# Side-chain replacements in a minibinder for a bacterial CENP-V/GFA domain-containing protein

The target was a bacterial CENP-V/GFA domain-containing protein.

Target sequence: MLRGACLCDRVSVEVAGPIEHQPEACHCKMCRKQSGHVLAAVNVRRDALAVGGEQHVRWYRSSDKVERGFCSACGSTLFWKPTIEGYEFTAVAMGLFDGPTGLHLSKHTFVGEKGDYYEITDGLPQSDSY

Starting binder sequence: QFFGLSEEELRALVRRARREAPGASAKELARRILRELMPGVHNLSAFEYFARRLEPLVEEAERRARRQ

Structure prediction before any mutation:
Amino acid sequence: MLRGACLCDRVSVEVAGPIEHQPEACHCKMCRKQSGHVLAAVNVRRDALAVGGEQHVRWYRSSDKVERGFCSACGSTLFWKPTIEGYEFTAVAMGLFDGPTGLHLSKHTFVGEKGDYYEITDGLPQSDSY
Amino acid sequence: QFFGLSEEELRALVRRARREAPGASAKELARRILRELMPGVHNLSAFEYFARRLEPLVEEAERRARRQ
């Protein structure tokens, strides 16, 4: 079970089920603005994700089909969530987890929008877009 | 209903995608359509999830169009 919280501890996350995906780092402009750099997140099943302090989660609709969750008190980046019917996953920011995760970054996405201030040197797969 | 689309709406999208890419595979057409349906959904795993579901619908829509 993975456990984590926002900076101020008002929002907690627990993931109880198997993790079917490895984390991805998204370099798109929206993810960079949301997180302050690159958003590394793992897609987890919504029915395996328990959120404590949900009243402190604020959602920003960044596009027609996506909401982005953050802590209303401390600003921590929490979630990336498609609002498309039938989609079963929510992305949880990797920085929230407190202990060892057993997960490993698997790829970089939307590198065509990468910031100029850093290099990607880990040898992982990269894609400009879909 | 995929993304809340009726069969007629899906067929119209498939016809337009085929006009724009005459030689594309059903997989390629599905991905073109999906980019239109998912603007701002910048997650490869989410995109692939829906692409796998859309491809057979594109195949069927084109098969039915050939019977008319």

All structures and binding outcomes described here were predicted by computer, and none was measured.

## A to K at position 46, F to W at position 50

This variant scored far below the starting binder, which remained the parent sequence. In the binder's third helix, A46 had rested against target W80 and Y87, and F50 against target I84 and Y87. The variant could not be placed reliably. A charged lysine may have suited this aromatic surface poorly, or tryptophan may have crowded it.

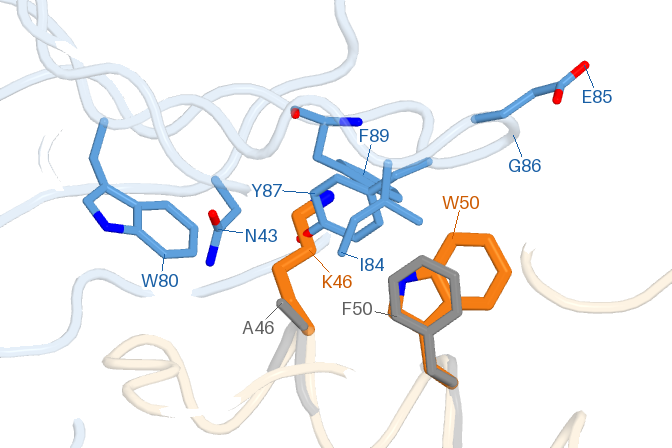
The K46 and W50 replacements overlaid on the parent pose near target W80, I84 and Y87, with old side chains gray, new ones orange and target residues blue. Each close-up shows one of several predicted models, with close polar atoms joined by dashes; the discussion ignores those that don't recur across predictions.

## Y to L at position 49, F to W at position 50

The calculation disfavored this pair. Binder Y49, also in the third helix, had touched target Y87 and F89 and hydrogen-bonded to the backbone of target G86. Leucine offered neither ring nor hydroxyl, but no dependable pose emerged, and W50 could equally have been responsible.

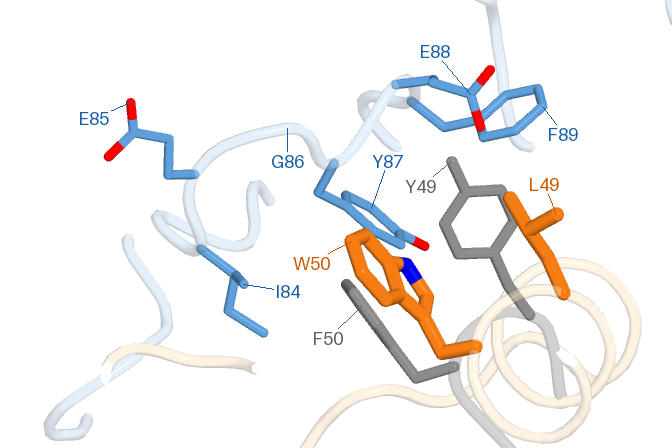
The L49 and W50 replacements beside target G86, Y87 and F89.

## L to E at position 44, Y to F at position 49

These replacements were predicted to impair binding. Binder L44, at the start of the third helix, had lain against target T109 and Y130. Glutamate brought a charge there, while phenylalanine removed the hydroxyl available to target G86. With the pose uncertain, either change could have mattered.

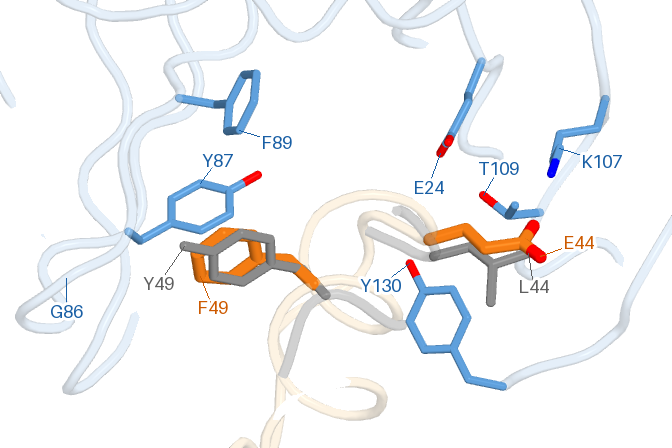
The E44 and F49 replacements with target G86, Y87, T109 and Y130.

## V to I at position 41, F to L at position 47

The variant scored below the parent sequence. Binder V41, in the loop before the third helix, had contacted target K65, V66 and W80, with a backbone hydrogen bond to target Y130. Binder F47 had leaned on that same tyrosine. Losing this aromatic pairing was a plausible cost, although no reliable pose confirmed it.

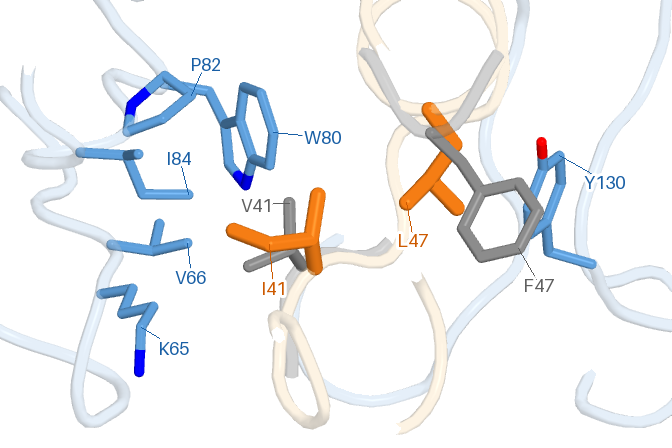
The I41 and L47 replacements near target K65, W80 and Y130.

## L to T at position 37, V to I at position 41

This pair was predicted to improve binding and was carried forward. Position 37, in the binder's second helix, only grazed target K65 with either residue. Binder I41 settled against target W80 and P82, giving up valine's contacts with K65, V66 and Y130. The larger side chain may have fitted this nonpolar patch better, hinting that L47 had been the previous variant's liability.

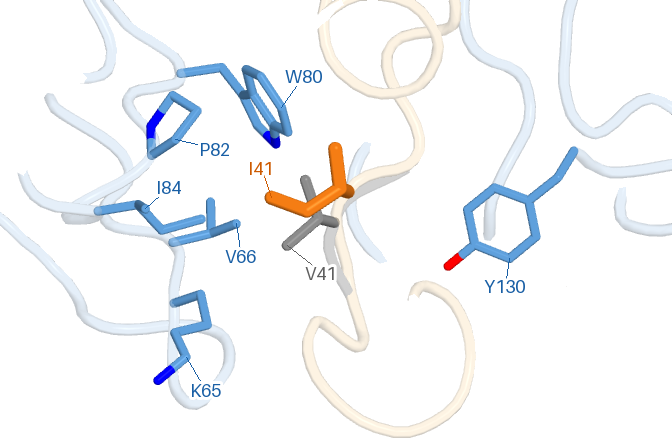
The I41 replacement beside target W80 and P82.

## R to Y at position 35, A to M at position 46

The calculation disfavored this variant. Position 35, in the second helix, touched target Y130 before and after. Binder M46 left target W80, kept Y87 and reached H21, N43 and F89, while binder F3, M38 and H42 lost contacts elsewhere. Those losses may have outweighed methionine's reach, but neither replacement was isolated.

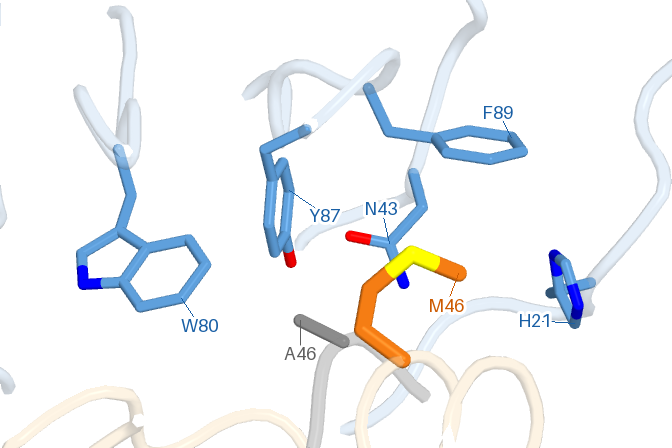
The M46 replacement among target H21, N43, Y87 and F89.

## N to Q at position 43, L to A at position 44

Predicted binding was essentially unchanged, and the parent sequence was retained. In the binder's loop, Q43 stayed against target W80 but lost asparagine's hydrogen bond to target N43. Binder S45 bonded to that residue instead, perhaps compensating. Binder A44 preserved leucine's backbone bond to target E24 and contact with K107, suggesting that bulk was dispensable there.

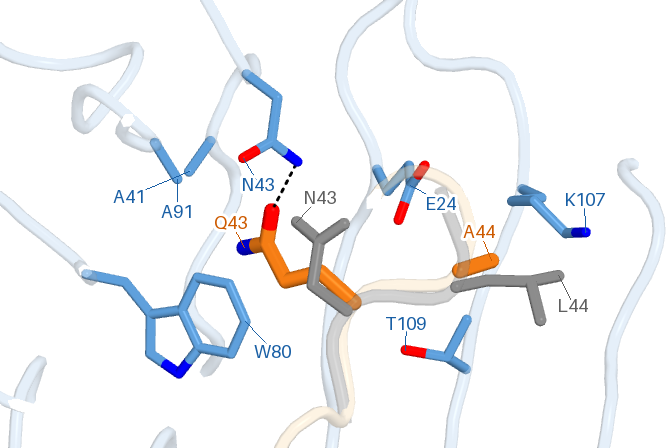
The Q43 and A44 replacements near target E24, N43, W80 and K107.

## F to Y at position 50

This single replacement scored above the parent sequence and was kept. Phenylalanine had contacted target I84 and Y87. Tyrosine lay against target Y87 and F89 and hydrogen-bonded to both the backbone and side chain of E88. The added hydroxyl probably supplied a polar anchor while the ring maintained aromatic packing. Binder R35 and M38 also gained hydrogen bonds to target Y130.

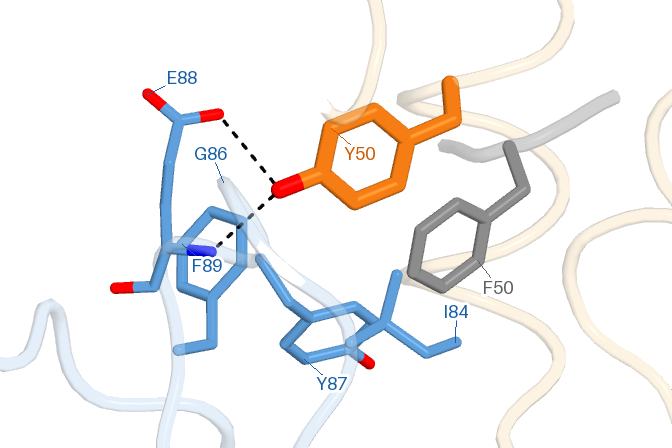
The Y50 replacement with target Y87, E88 and F89.

## N to R at position 43

Arginine was predicted to impair binding severely. Binder N43 had hydrogen-bonded to target N43 and touched W80, whereas the variant had no trustworthy pose. Since glutamine had been tolerated, arginine's greater length or positive charge was a likelier cause than the loss of that bond.

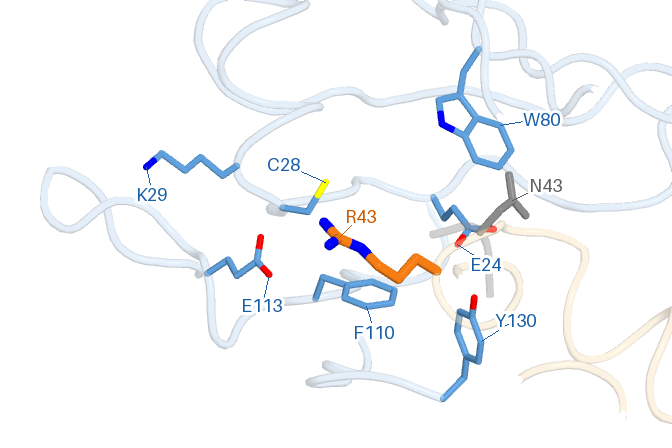
The R43 replacement overlaid on the parent pose near target E24, K29, W80 and F110.

## H to P at position 42, A to I at position 46

The calculation favored this variant, which became the parent sequence. Binder H42 had touched target C28 and F110; proline instead met C26 and W80, with a backbone hydrogen bond to T109. Binder I46 extended beyond target Y87 to H21, N43 and F89.

Proline may have stiffened the loop while isoleucine filled space left by alanine. Methionine had reached the same residues in a disfavored variant, however, so those contacts alone did not explain the gain.

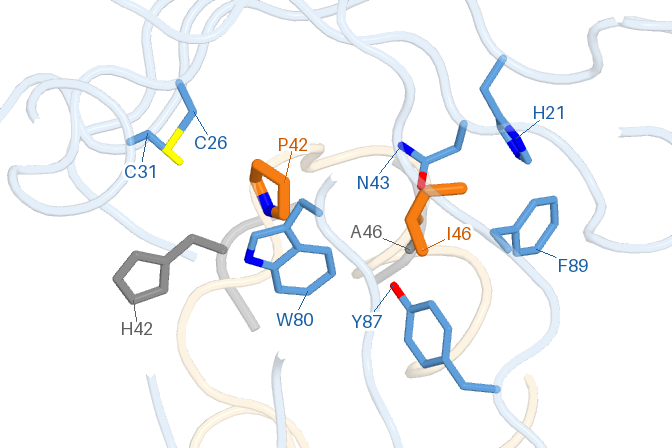
The P42 and I46 replacements among target H21, C26, W80 and F89.

## S to Q at position 45

This variant scored far below the parent sequence. Binder S45, early in the third helix, had touched target H21 and hydrogen-bonded to E24 through both backbone and side chain. Glutamine kept these interactions and added bonds to target S106 and the Q22 backbone, while binder Y49 lost its packing against target E88. The contacts did not account for so large a decline.

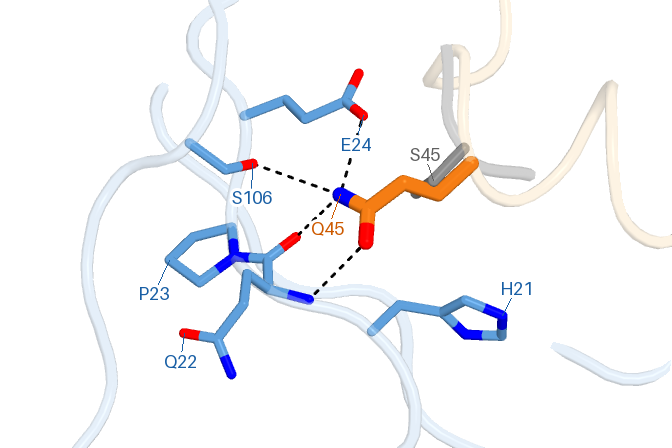
The Q45 replacement beside target H21, Q22, E24 and S106.

## F to L at position 3, T to L at position 37

Together these replacements were predicted to improve binding, and both were adopted. In the binder's N-terminal loop, L3 retained contact with target I84 and Y87 but not G86, and neighboring binder G4 gained a backbone-to-backbone hydrogen bond with target E85. The restored binder L37 kept threonine's backbone bond to target K65. A smaller residue at position 3 may have let the backbones approach, though its effect was not isolated.

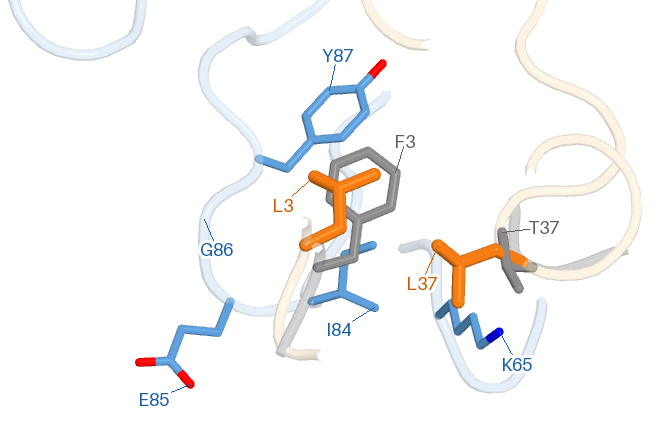
The L3 and L37 replacements with target K65, I84, E85 and Y87.

## P to E at position 39, S to Q at position 45

This variant scored about level with the parent sequence and was not kept. In the binder's loop, P39 had lacked any lasting contact, whereas E39 made a backbone hydrogen bond to target K65. Binder Q45 bonded to target E24, N43 and the Q22 backbone. Binder I41 gained packing, but G4 lost its bond to target E85. Given glutamine's earlier cost, E39 may have offset it.

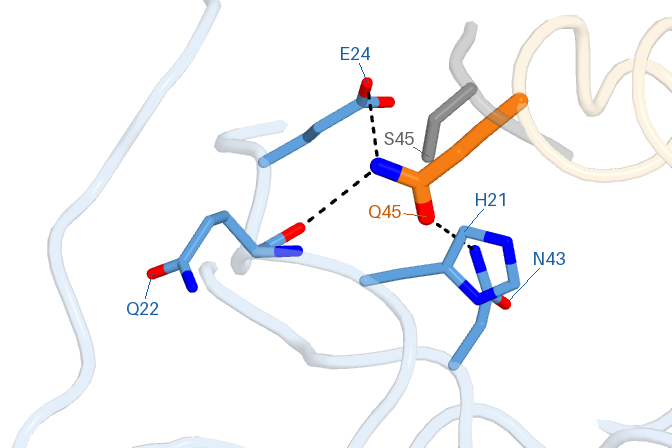
The Q45 replacement near target H21, Q22, E24 and N43.

## P to E at position 39, L to S at position 44

The calculation was indifferent to this pair, so the parent sequence stood. Binder E39 again bonded to target K65. Binder S44 hydrogen-bonded to target K107 and still touched Y130, but lost leucine's backbone bond to E24. Added packing by binder I41 may have balanced the loss of bonds from binder G4 and R35.

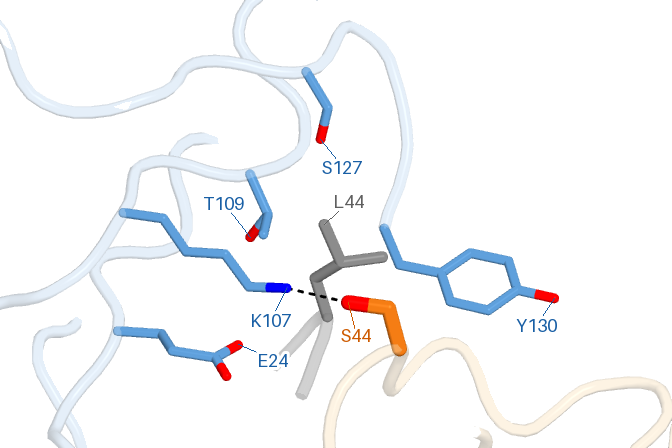
The S44 replacement beside target E24, K107 and Y130.

## L to S at position 44, S to Q at position 45

This combination was strongly disfavored. Both new side chains hydrogen-bonded to target E24, with serine also bonding to K107 and glutamine to the Q22 backbone. Farther away, binder G4 and R35 lost their hydrogen bonds and M38 left target P82. The result resembled that of Q45 alone, suggesting that glutamine was costly without E39.

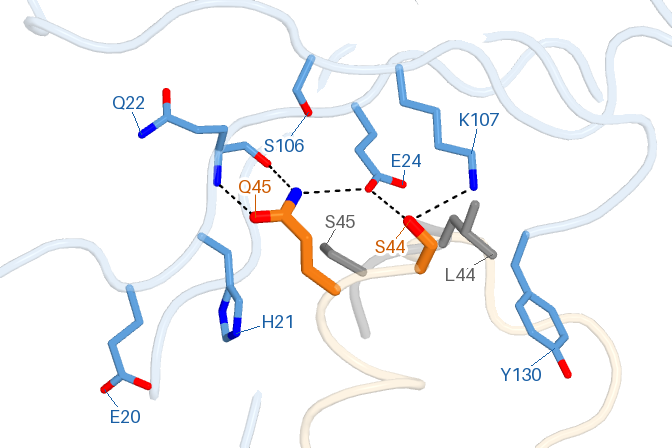
The S44 and Q45 replacements with target Q22, E24 and K107.

## P to L at position 42, I to S at position 46

These replacements were predicted to impair binding. Binder L42 exchanged proline's contacts with target C26, W80 and T109 for Y87 and Y130. Binder S46 hydrogen-bonded to target N43 and Y87 but no longer reached H21 or F89. The new bonds apparently did not repay a shifted loop and reduced nonpolar packing.

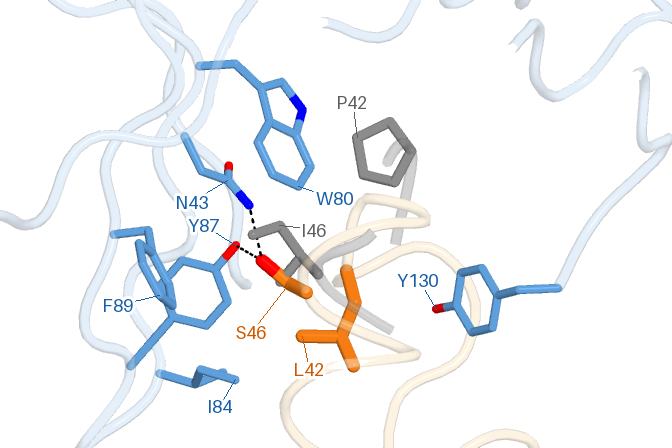
The L42 and S46 replacements near target N43, Y87 and Y130, with the parent binder overlaid on the variant's pose.

## P to V at position 42, L to N at position 44

The variant scored below the parent sequence. Binder V42 only brushed target F110 and S129, and binder N44 scarcely reached target E24 and T109. The former backbone bonds to target T109 and E24 were gone, along with proline's and leucine's packing, suggesting that the junction of loop and helix had loosened from the target.

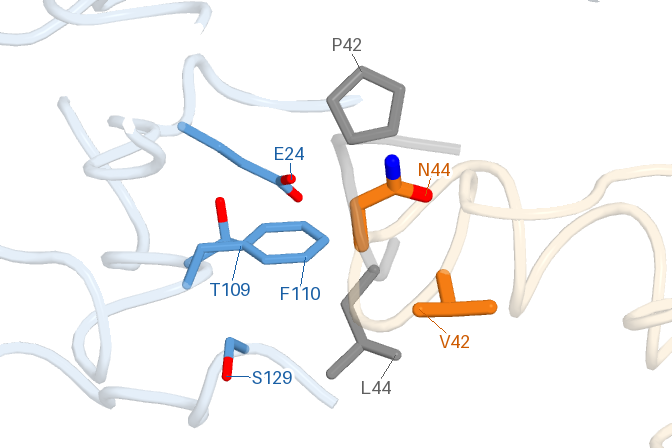
The V42 and N44 replacements near target E24, T109, F110 and S129, with the parent binder overlaid on the variant's pose.

## The resulting binder and the target's preferences

The best design carried F to L at position 3, V to I at 41, H to P at 42, A to I at 46 and F to Y at 50, with position 37 back at leucine. It scored far above the starting binder, and its interface was predicted with confidence.

Final sequence: QFLGLSEEELRALVRRARREAPGASAKELARRILRELMPGIPNLSIFEYYARRLEPLVEEAERRARRQ

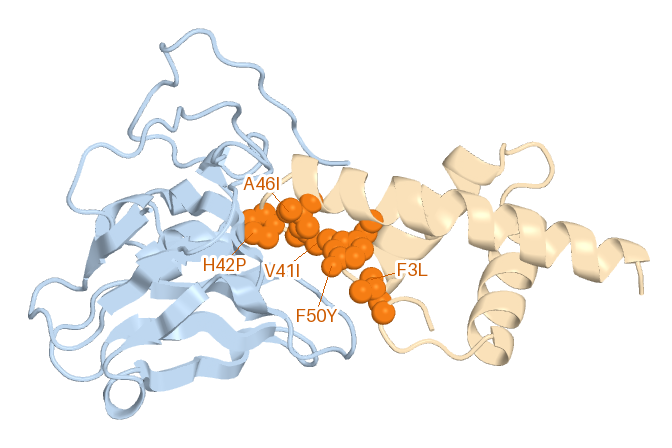
The final complex, with the target pale blue, the binder pale orange and side chains that differ from the start as orange spheres.

The predictions favored an interface carried by binder positions 41 to 50. In the loop, they preferred nonpolar I41 and rigid P42 against target W80, followed by a neutral amide at 43. In the helix, they favored a small serine at 45 beside target E24, a branched hydrophobic residue at 46 against target H21 and F89, and probably an aromatic ring at 47 against target Y130. Tyrosines at 49 and 50 combined packing against target F89 with hydrogen bonds to E88, while binder L3 covered target I84 and Y87. Of the retained replacements, only Y50 was tested alone.

Position 44 tolerated alanine or serine in some combinations. The clearest things to avoid were arginine at 43, glutamine at 45 without E39, and lysine at 46 paired with tryptophan at 50. Variants that gave up binder P42 were also disfavored, and extra hydrogen bonds alone did not ensure better predicted binding.